The target is the Peptidase M41 domain-containing protein from Flavobacteriales.

Target sequence: MLEQYRKTAFHESGHIAMTYFAEYSCQEVEVLVSGDGKTIMNYGNDLLLISAITNCIEYPEMFNNLPQSTKLSSPQVAYKVSLILLAGSISESIHLNNGIVDGDMEVELSGPDLIRVQNIDKLLSSIFKNHPSDFIQDNMQNVMMTFSIPEIWNSISVLAEAILNKEDMKLTRQEIEDVLLRTDYFEHIKKYM

Starting minibinder sequence: SLFVLFSDDEDLDEEEEEEYNEEVLEAAEEVIEEIEENPESEAFENVDPEYVESLKKFIKLFKENEDNKKIRKFLMSLISANLYLILQKIQ

Backbone model:
Amino acid sequence: MLEQYRKTAFHESGHIAMTYFAEYSCQEVEVLVSGDGKTIMNYGNDLLLISAITNCIEYPEMFNNLPQSTKLSSPQVAYKVSLILLAGSISESIHLNNGIVDGDMEVELSGPDLIRVQNIDKLLSSIFKNHPSDFIQDNMQNVMMTFSIPEIWNSISVLAEAILNKEDMKLTRQEIEDVLLRTDYFEHIKKYM
Amino acid sequence: SLFVLFSDDEDLDEEEEEEYNEEVLEAAEEVIEEIEENPESEAFENVDPEYVESLKKFIKLFKENEDNKKIRKFLMSLISANLYLILQKIQ
Repeated sequence: MLEQYRKTAFHESGHIAMTYFAEYSCQEVEVLVSGDGKTIMNYGNDLLLISAITNCIEYPEMFNNLPQSTKLSSPQVAYKVSLILLAGSISESIHLNNGIVDGDMEVELSGPDLIRVQNIDKLLSSIFKNHPSDFIQDNMQNVMMTFSIPEIWNSISVLAEAILNKEDMKLTRQEIEDVLLRTDYFEHIKKYM
Repeated sequence: SLFVLFSDDEDLDEEEEEEYNEEVLEAAEEVIEEIEENPESEAFENVDPEYVESLKKFIKLFKENEDNKKIRKFLMSLISANLYLILQKIQ
């Protein structure tokens, strides 16, 4: 169970790091005694659009029922969410590879995060004529390159350990942001924005 | 302050999920009723009517799909997000 909790903590910390990179915030994170992870994000005014694009599995026609003001006129929000969704599995994979990104590293994408990214890819290809055919592979590469930066990986690692060091394995928004501040995360990501 | 729900697991038991759904539906229907009964109220002047219409459509679709757990979960996510954004505009 301890190694399972650690894998989950790295998975969730990857989501959190990319969430802040995308200029959203995280309200709380928890590793459950079952070994499952739970995060609550603050997406601001993008909430309805993100809910639609991440939870659409078999019913893409439901986008016709969205307010006109939420129309997907630019792929930016979908791009941000795709990076966030991929970041969990990629953080976990880097952890399993001893914190190293190399050509031998196995990246295991599965479960709801992968399905949601595949749905976003499909949606964008139906709306935008210039949508790249290698969307998922490009975004995986971008997350891997970002998390390979030692200062960024340090912030993710410290955050994962902070979760595990809490008795209830739960961090509030303030506790999450305190870790990111004391590891200089926001200063480090400015170089790449 | 804006809040969103994003979870990598969805292991609510069915009874907890139904209690949540009932609470959200009650809140959503009450808010729609208040807005439509008080169209000139300053409390609602910042509420976008397109969001109210979308919320009504999602609620109708949720009730029409009693047997499809996947679409009901999807629609509840949209209802919750839609309601939250409406509430942020009420004074």

All structures and binding outcomes here are computed predictions, not measurements.

The first round changes binder Glu50 to Gly and Lys57 to Glu, both in helix 2. In the starting design, the initial reference, Glu50 rests on target Pro67 and hydrogen-bonds to the backbone of Gln68, while Lys57 lies against target Asn65. The variant ranks far worse and cannot be placed reliably on the target. Glycine removes the side chain and may loosen the helix, but the charge reversal could also be responsible.

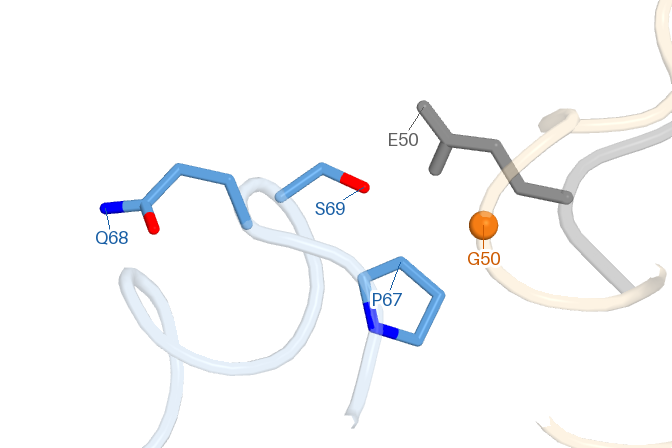
Binder Glu50 to Gly, with the old side chain in gray, the new residue in orange, and target Pro67, Gln68 and Ser69 in blue. Throughout, dashed lines are the polar contacts of just the one model drawn; the description keeps to bonds found in a majority of the models.

Round two mutates two binder loop residues, Val4 to Met and Asn68 to Val. Val4 touches target Leu47, and Asn68 hydrogen-bonds to target Tyr59. The result is a large predicted loss, with no dependable binding geometry. Valine's side chain cannot form that hydrogen bond, though the longer methionine may fit poorly too.

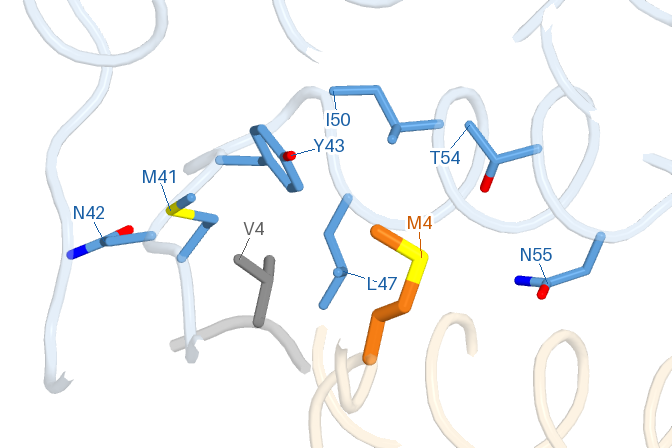
Binder Val4 to Met, overlaid on the earlier pose near target Tyr43 and Leu47.

Round three changes binder Ser54 to Ala in helix 2 and Leu85 to Val in helix 3. Ser54 hydrogen-bonds to the backbone of target Asn65 and touches Pro67, while Leu85 meets target Leu48. The calculation favors this pair, and the variant becomes the reference. Ala54 keeps the Pro67 contact without the hydrogen bond, Val85 sits against target Asn45, and binder Leu5 leaves target Ile40. Alanine may help by stabilizing the helix beside the nonpolar proline ring, but its effect cannot be separated from valine's.

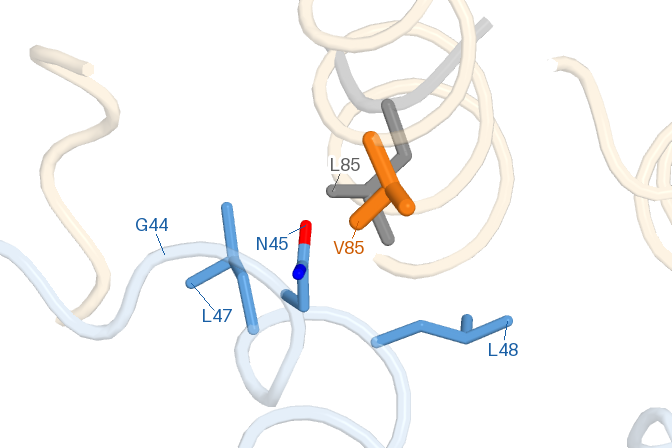
Binder Leu85 to Val beside target Asn45, Leu47 and Leu48.

Next come binder Phe58 to Leu in helix 2 and Ile71 to Lys in helix 3. Phe58 leans on target Asn65; Ile71 lies against target Tyr59 and makes a backbone hydrogen bond to it. This variant underperforms heavily in silico. Lys71 preserves both interactions, whereas Leu58 has no lasting contact with the target. Losing the aromatic ring is a plausible cause, although putting a charge in nonpolar surroundings could also be costly.

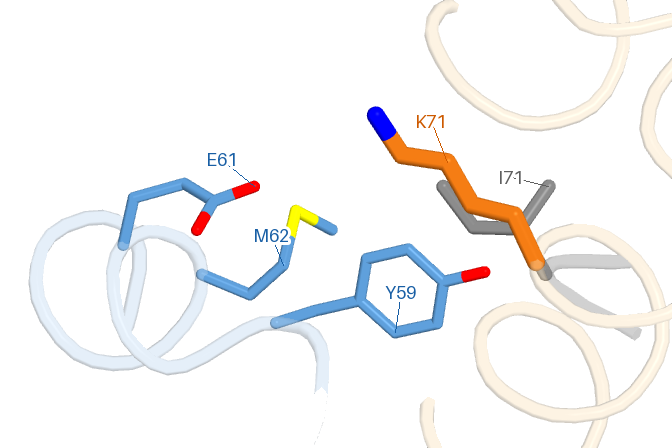
Binder Ile71 to Lys with target Tyr59, Glu61 and Met62.

Round five changes Ile71 to His and Leu78 to Lys in the binder's helix 3. Ile71 adjoins target Tyr59, and Leu78 nestles among target Leu48, Ser51 and Ala52. The pair is strongly disfavored by the calculation, and no convincing complex emerges. That uncharged patch offers lysine little compensation for shedding water, which may explain the loss, though histidine's share is unknown.

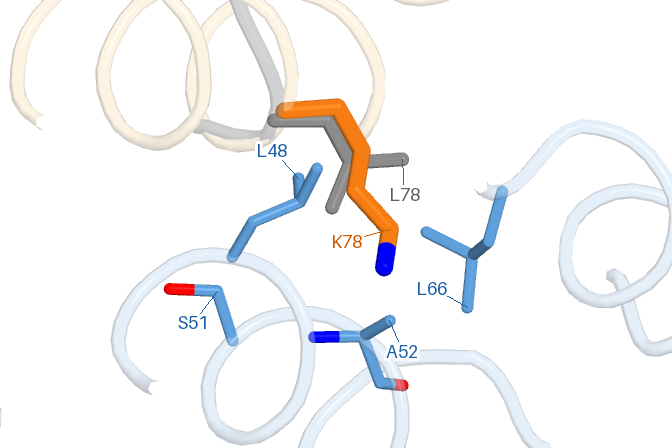
Binder Leu78 to Lys, overlaid on the earlier pose among target Leu48, Ser51, Ala52 and Leu66.

Round six makes a single mutation, binder Leu75 to Ala, at a helix 3 position touching target Met62. It ranks worse than the reference. Ala75 makes no consistent target contact, suggesting that a methyl group is too short to reach the methionine and replace leucine's hydrophobic packing.

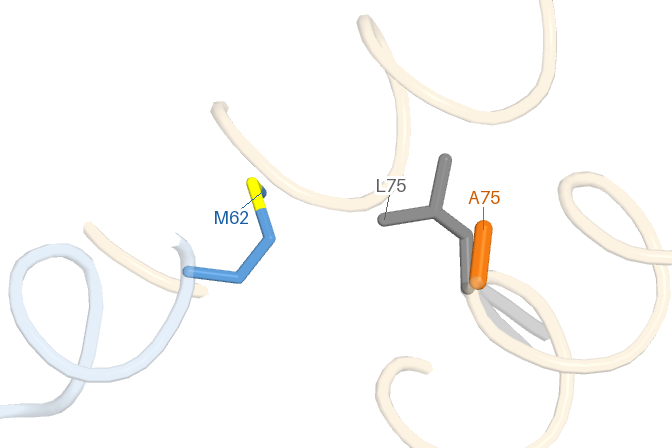
Binder Leu75 to Ala opposite target Met62.

Round seven combines binder Phe58 to Leu with Ile71 to Ala, altering the partners of target Asn65 and Tyr59, respectively. The predicted loss is large, and the binder's placement becomes uncertain. Both mutations remove nonpolar bulk. Both variants containing Leu58 fare poorly, which casts suspicion on it, but each also changes position 71.

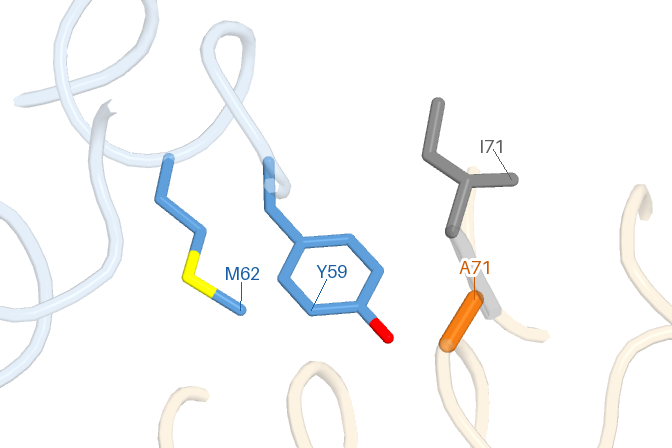
Binder Ile71 to Ala near target Tyr59 and Met62.

Round eight changes Leu2 to Lys and Leu5 to Ala in the binder's N-terminal loop. In the reference, these leucines touch target Gln27 and Tyr43, respectively. The ranking is essentially unchanged, and neither mutation is kept. Neither new residue holds a contact with the target, so the original packing probably contributes little.

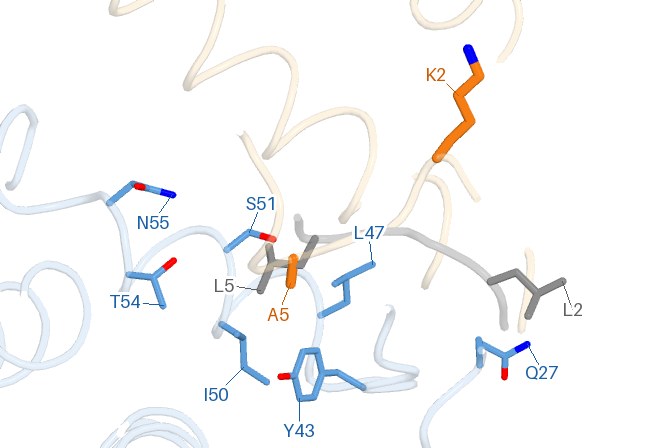
Binder Leu2 to Lys and Leu5 to Ala, with target residues including Gln27 and Tyr43.

In round nine, the binder mutations are Phe58 to Arg and Ala81 to Asp. Phe58 contacts target Asn65, while Ala81, in helix 3, fits against target Leu47 and Leu48. The variant ranks far worse, with no trustworthy arrangement of the two chains. A carboxylate pressed against leucines is likely to be unfavorable, and arginine may be a poor substitute for the ring; either could account for the result.

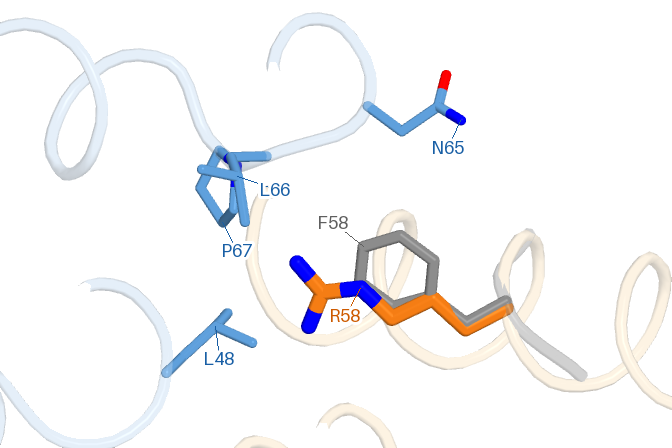
Binder Phe58 to Arg, overlaid on the earlier pose near target Leu48, Asn65, Leu66 and Pro67.

Round ten changes binder Ser7 to Glu and Lys89 to Asn. Ser7, in the N-terminal loop, has no regular target partner, and Lys89, in helix 3, only grazes target Asn45. The variant outperforms the reference in silico, so both mutations carry forward. Glu7 now lies against target Arg116, and Asn89 hydrogen-bonds to Asn45. Binder Gln88 also gains a hydrogen bond to Asn45 and a contact with target Gly44. The gain may reflect these polar pairings, the acidic side chain near an arginine, or both.

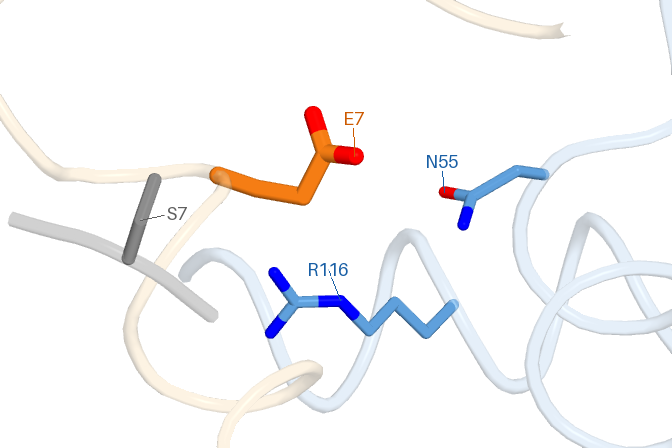
Binder Ser7 to Glu near target Asn55 and Arg116, with the old binder overlaid on the new pose.

Round eleven changes binder Phe3 to Gln, replacing a loop residue that currently rests on target Leu47. The calculation rates the two designs about equally, and Phe3 stays. Gln3 makes no persistent target contact, again suggesting that hydrophobic packing by this loop is partly dispensable.

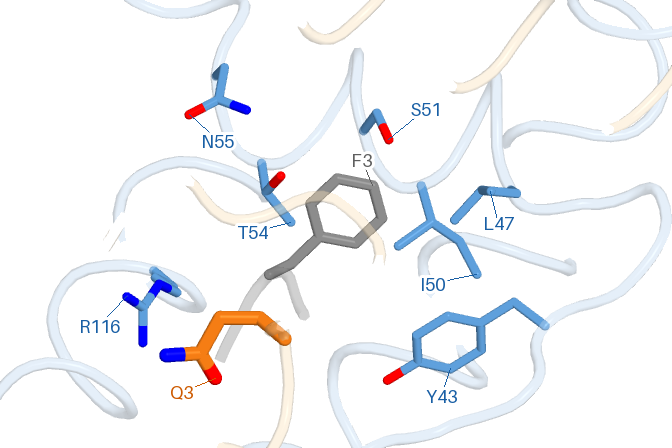
Binder Phe3 to Gln, with target residues including Tyr43, Leu47 and Ile50.

Round twelve pairs binder Glu50 to Arg with Asn82 to Gly. Glu50 engages target Pro67 and the Gln68 backbone, while Asn82, in helix 3, touches target Leu48. A large predicted loss follows, leaving the binding mode unresolved. Arginine cannot accept hydrogen bonds as glutamate does, and glycine may weaken helix 3. As in round one, a second mutation obscures the cost of losing Glu50.

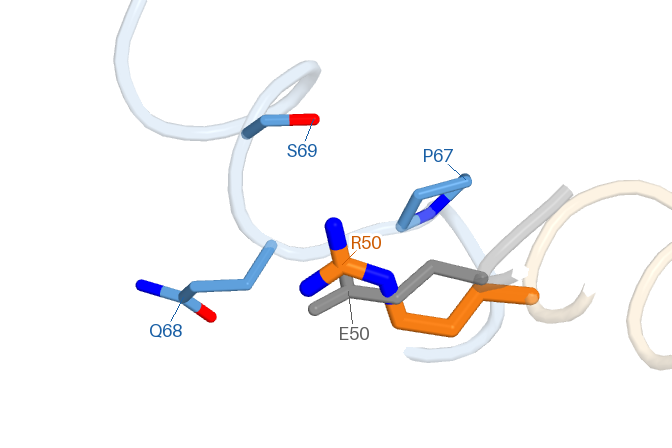
Binder Glu50 to Arg beside target Pro67, Gln68 and Ser69.

Round thirteen changes binder Phe74 to Met in helix 3, where the ring contacts target Asn55, Cys56, Tyr59 and Met62. This variant ranks better and becomes the reference. Met74 retains all but the Asn55 contact. Elsewhere, binder Leu78 reaches target Cys56, binder Tyr84 hydrogen-bonds to target Asn42, and binder Tyr51 trades a hydrogen bond with target Thr70 for packing. Binder Phe3 leaves target Leu47, and binder Ile71 loses its backbone hydrogen bond to Tyr59. Methionine is nonpolar but more flexible than phenylalanine, which may let the helix settle more comfortably.

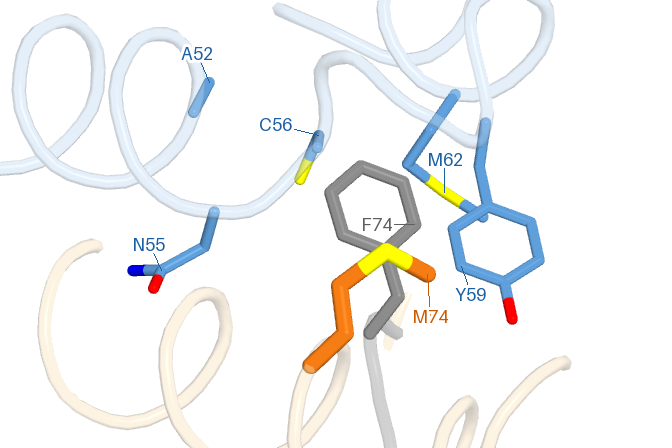
Binder Phe74 to Met among target Ala52, Asn55, Cys56, Tyr59 and Met62.

Round fourteen introduces Ile71 to Phe and Tyr84 to His in the binder's helix 3. Ile71 touches target Tyr59; Tyr84 hydrogen-bonds to target Asn42 and rests on Leu47. There is no clear predicted gain or loss, so the reference stands. The binder shifts: Phe71 reaches both Tyr59 and Met62 of the target, binder Leu75 and Leu78 lose Met62, and His84 merely brushes Leu47. The added and lost interactions may roughly cancel.

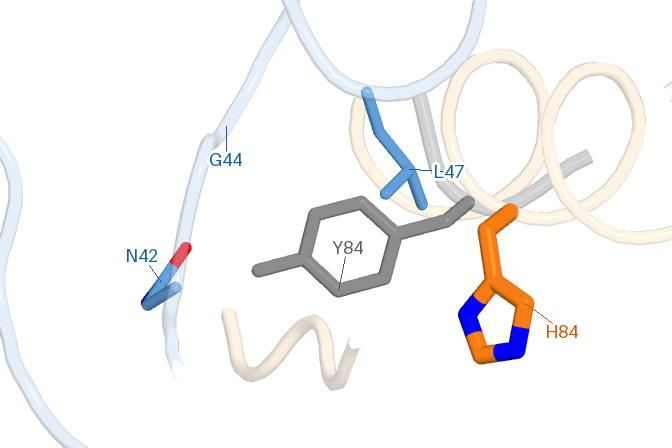
Binder Tyr84 to His near target Asn42, Gly44 and Leu47.

Round fifteen changes binder Leu61 to Phe, at a helix 2 position facing target Met62. The variant ranks about level with the reference and is not retained. Phe61 touches target Asn65 as well as Met62, but the pose moves. Binder Asp48 loses its hydrogen bond to target Ser69, binder Leu78 leaves Met62, and binder Tyr51 returns from packing to hydrogen bonding with target Thr70. The larger ring seems to rearrange the interface without a net benefit.

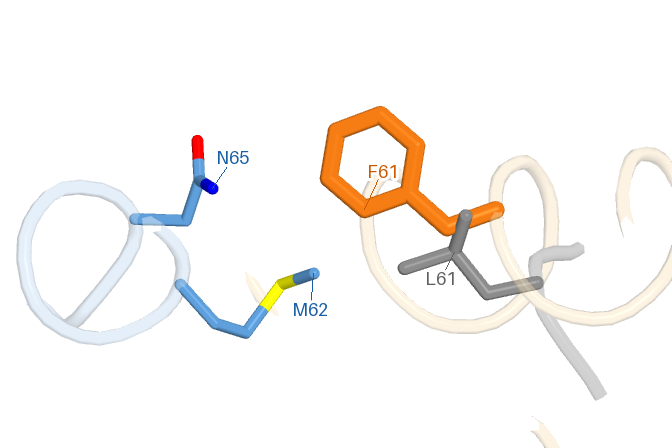
Binder Leu61 to Phe beside target Met62 and Asn65.

Round sixteen changes binder Glu66 to Pro and Ser77 to Tyr. Glu66 lies in a loop without a stable target contact, and Ser77, in helix 3, lightly touches target Ser51 and Asn55. The calculation strongly disfavors the variant and finds no reliable placement for it. Tyrosine may crowd the interface, or proline may distort the loop; the contacts do not settle the cause.

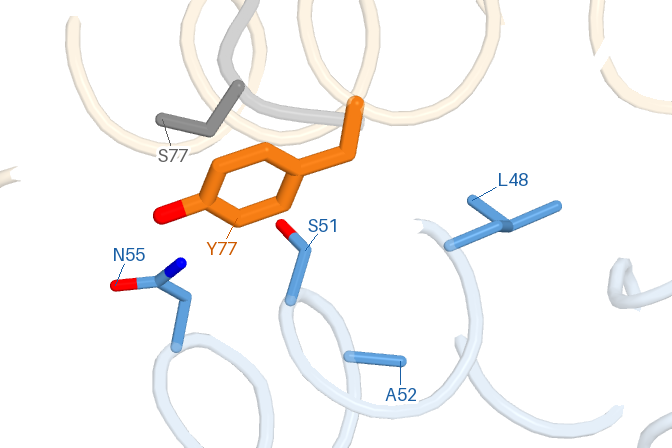
Binder Ser77 to Tyr, overlaid on the earlier pose near target Leu48, Ser51, Ala52 and Asn55.

The best design overall comes from round thirteen. It carries Ser7 to Glu, Ser54 to Ala, Phe74 to Met, Leu85 to Val and Lys89 to Asn, ranks far better than the start, and has a confidently predicted interface.

Final sequence: SLFVLFEDDEDLDEEEEEEYNEEVLEAAEEVIEEIEENPESEAFENVDPEYVEALKKFIKLFKENEDNKKIRKMLMSLISANLYVILQNIQ

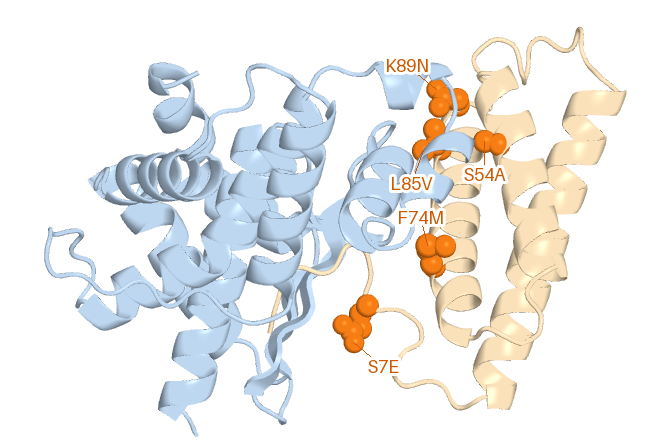
The whole final complex, with the target in pale blue, the binder in pale orange, and side chains that differ from the start as orange spheres.

Against this target, the predictions favor a largely nonpolar face on binder helix 3. Its Ile71, Met74, Leu75, Leu78 and Ala81 cover target Leu47, Leu48, Ala52, Cys56, Tyr59 and Met62. Single mutations give the clearest evidence: flexible methionine is preferred to phenylalanine at position 74, and leucine to the shorter alanine at 75. On binder helix 2, position 61 accepts leucine or phenylalanine, and paired mutations suggest keeping the aromatic Phe58.

Around this face, the favored design has a small residue at binder position 54 against target Pro67, along with matched polar groups. Binder Glu50 hydrogen-bonds to the target backbone at Gln68 and Ser69, while binder Lys70, Tyr84 and Asn89 pair with target Glu58, Asn42 and Asn45, respectively. Binder positions 2, 3 and 5 appear more forgiving. The predictions disfavor variants with charges at binder positions 58, 71, 78 or 81, glycine in the contacting helices, or a bulky residue at 77 together with proline at 66, although each of these cautions rests on mutations made in pairs.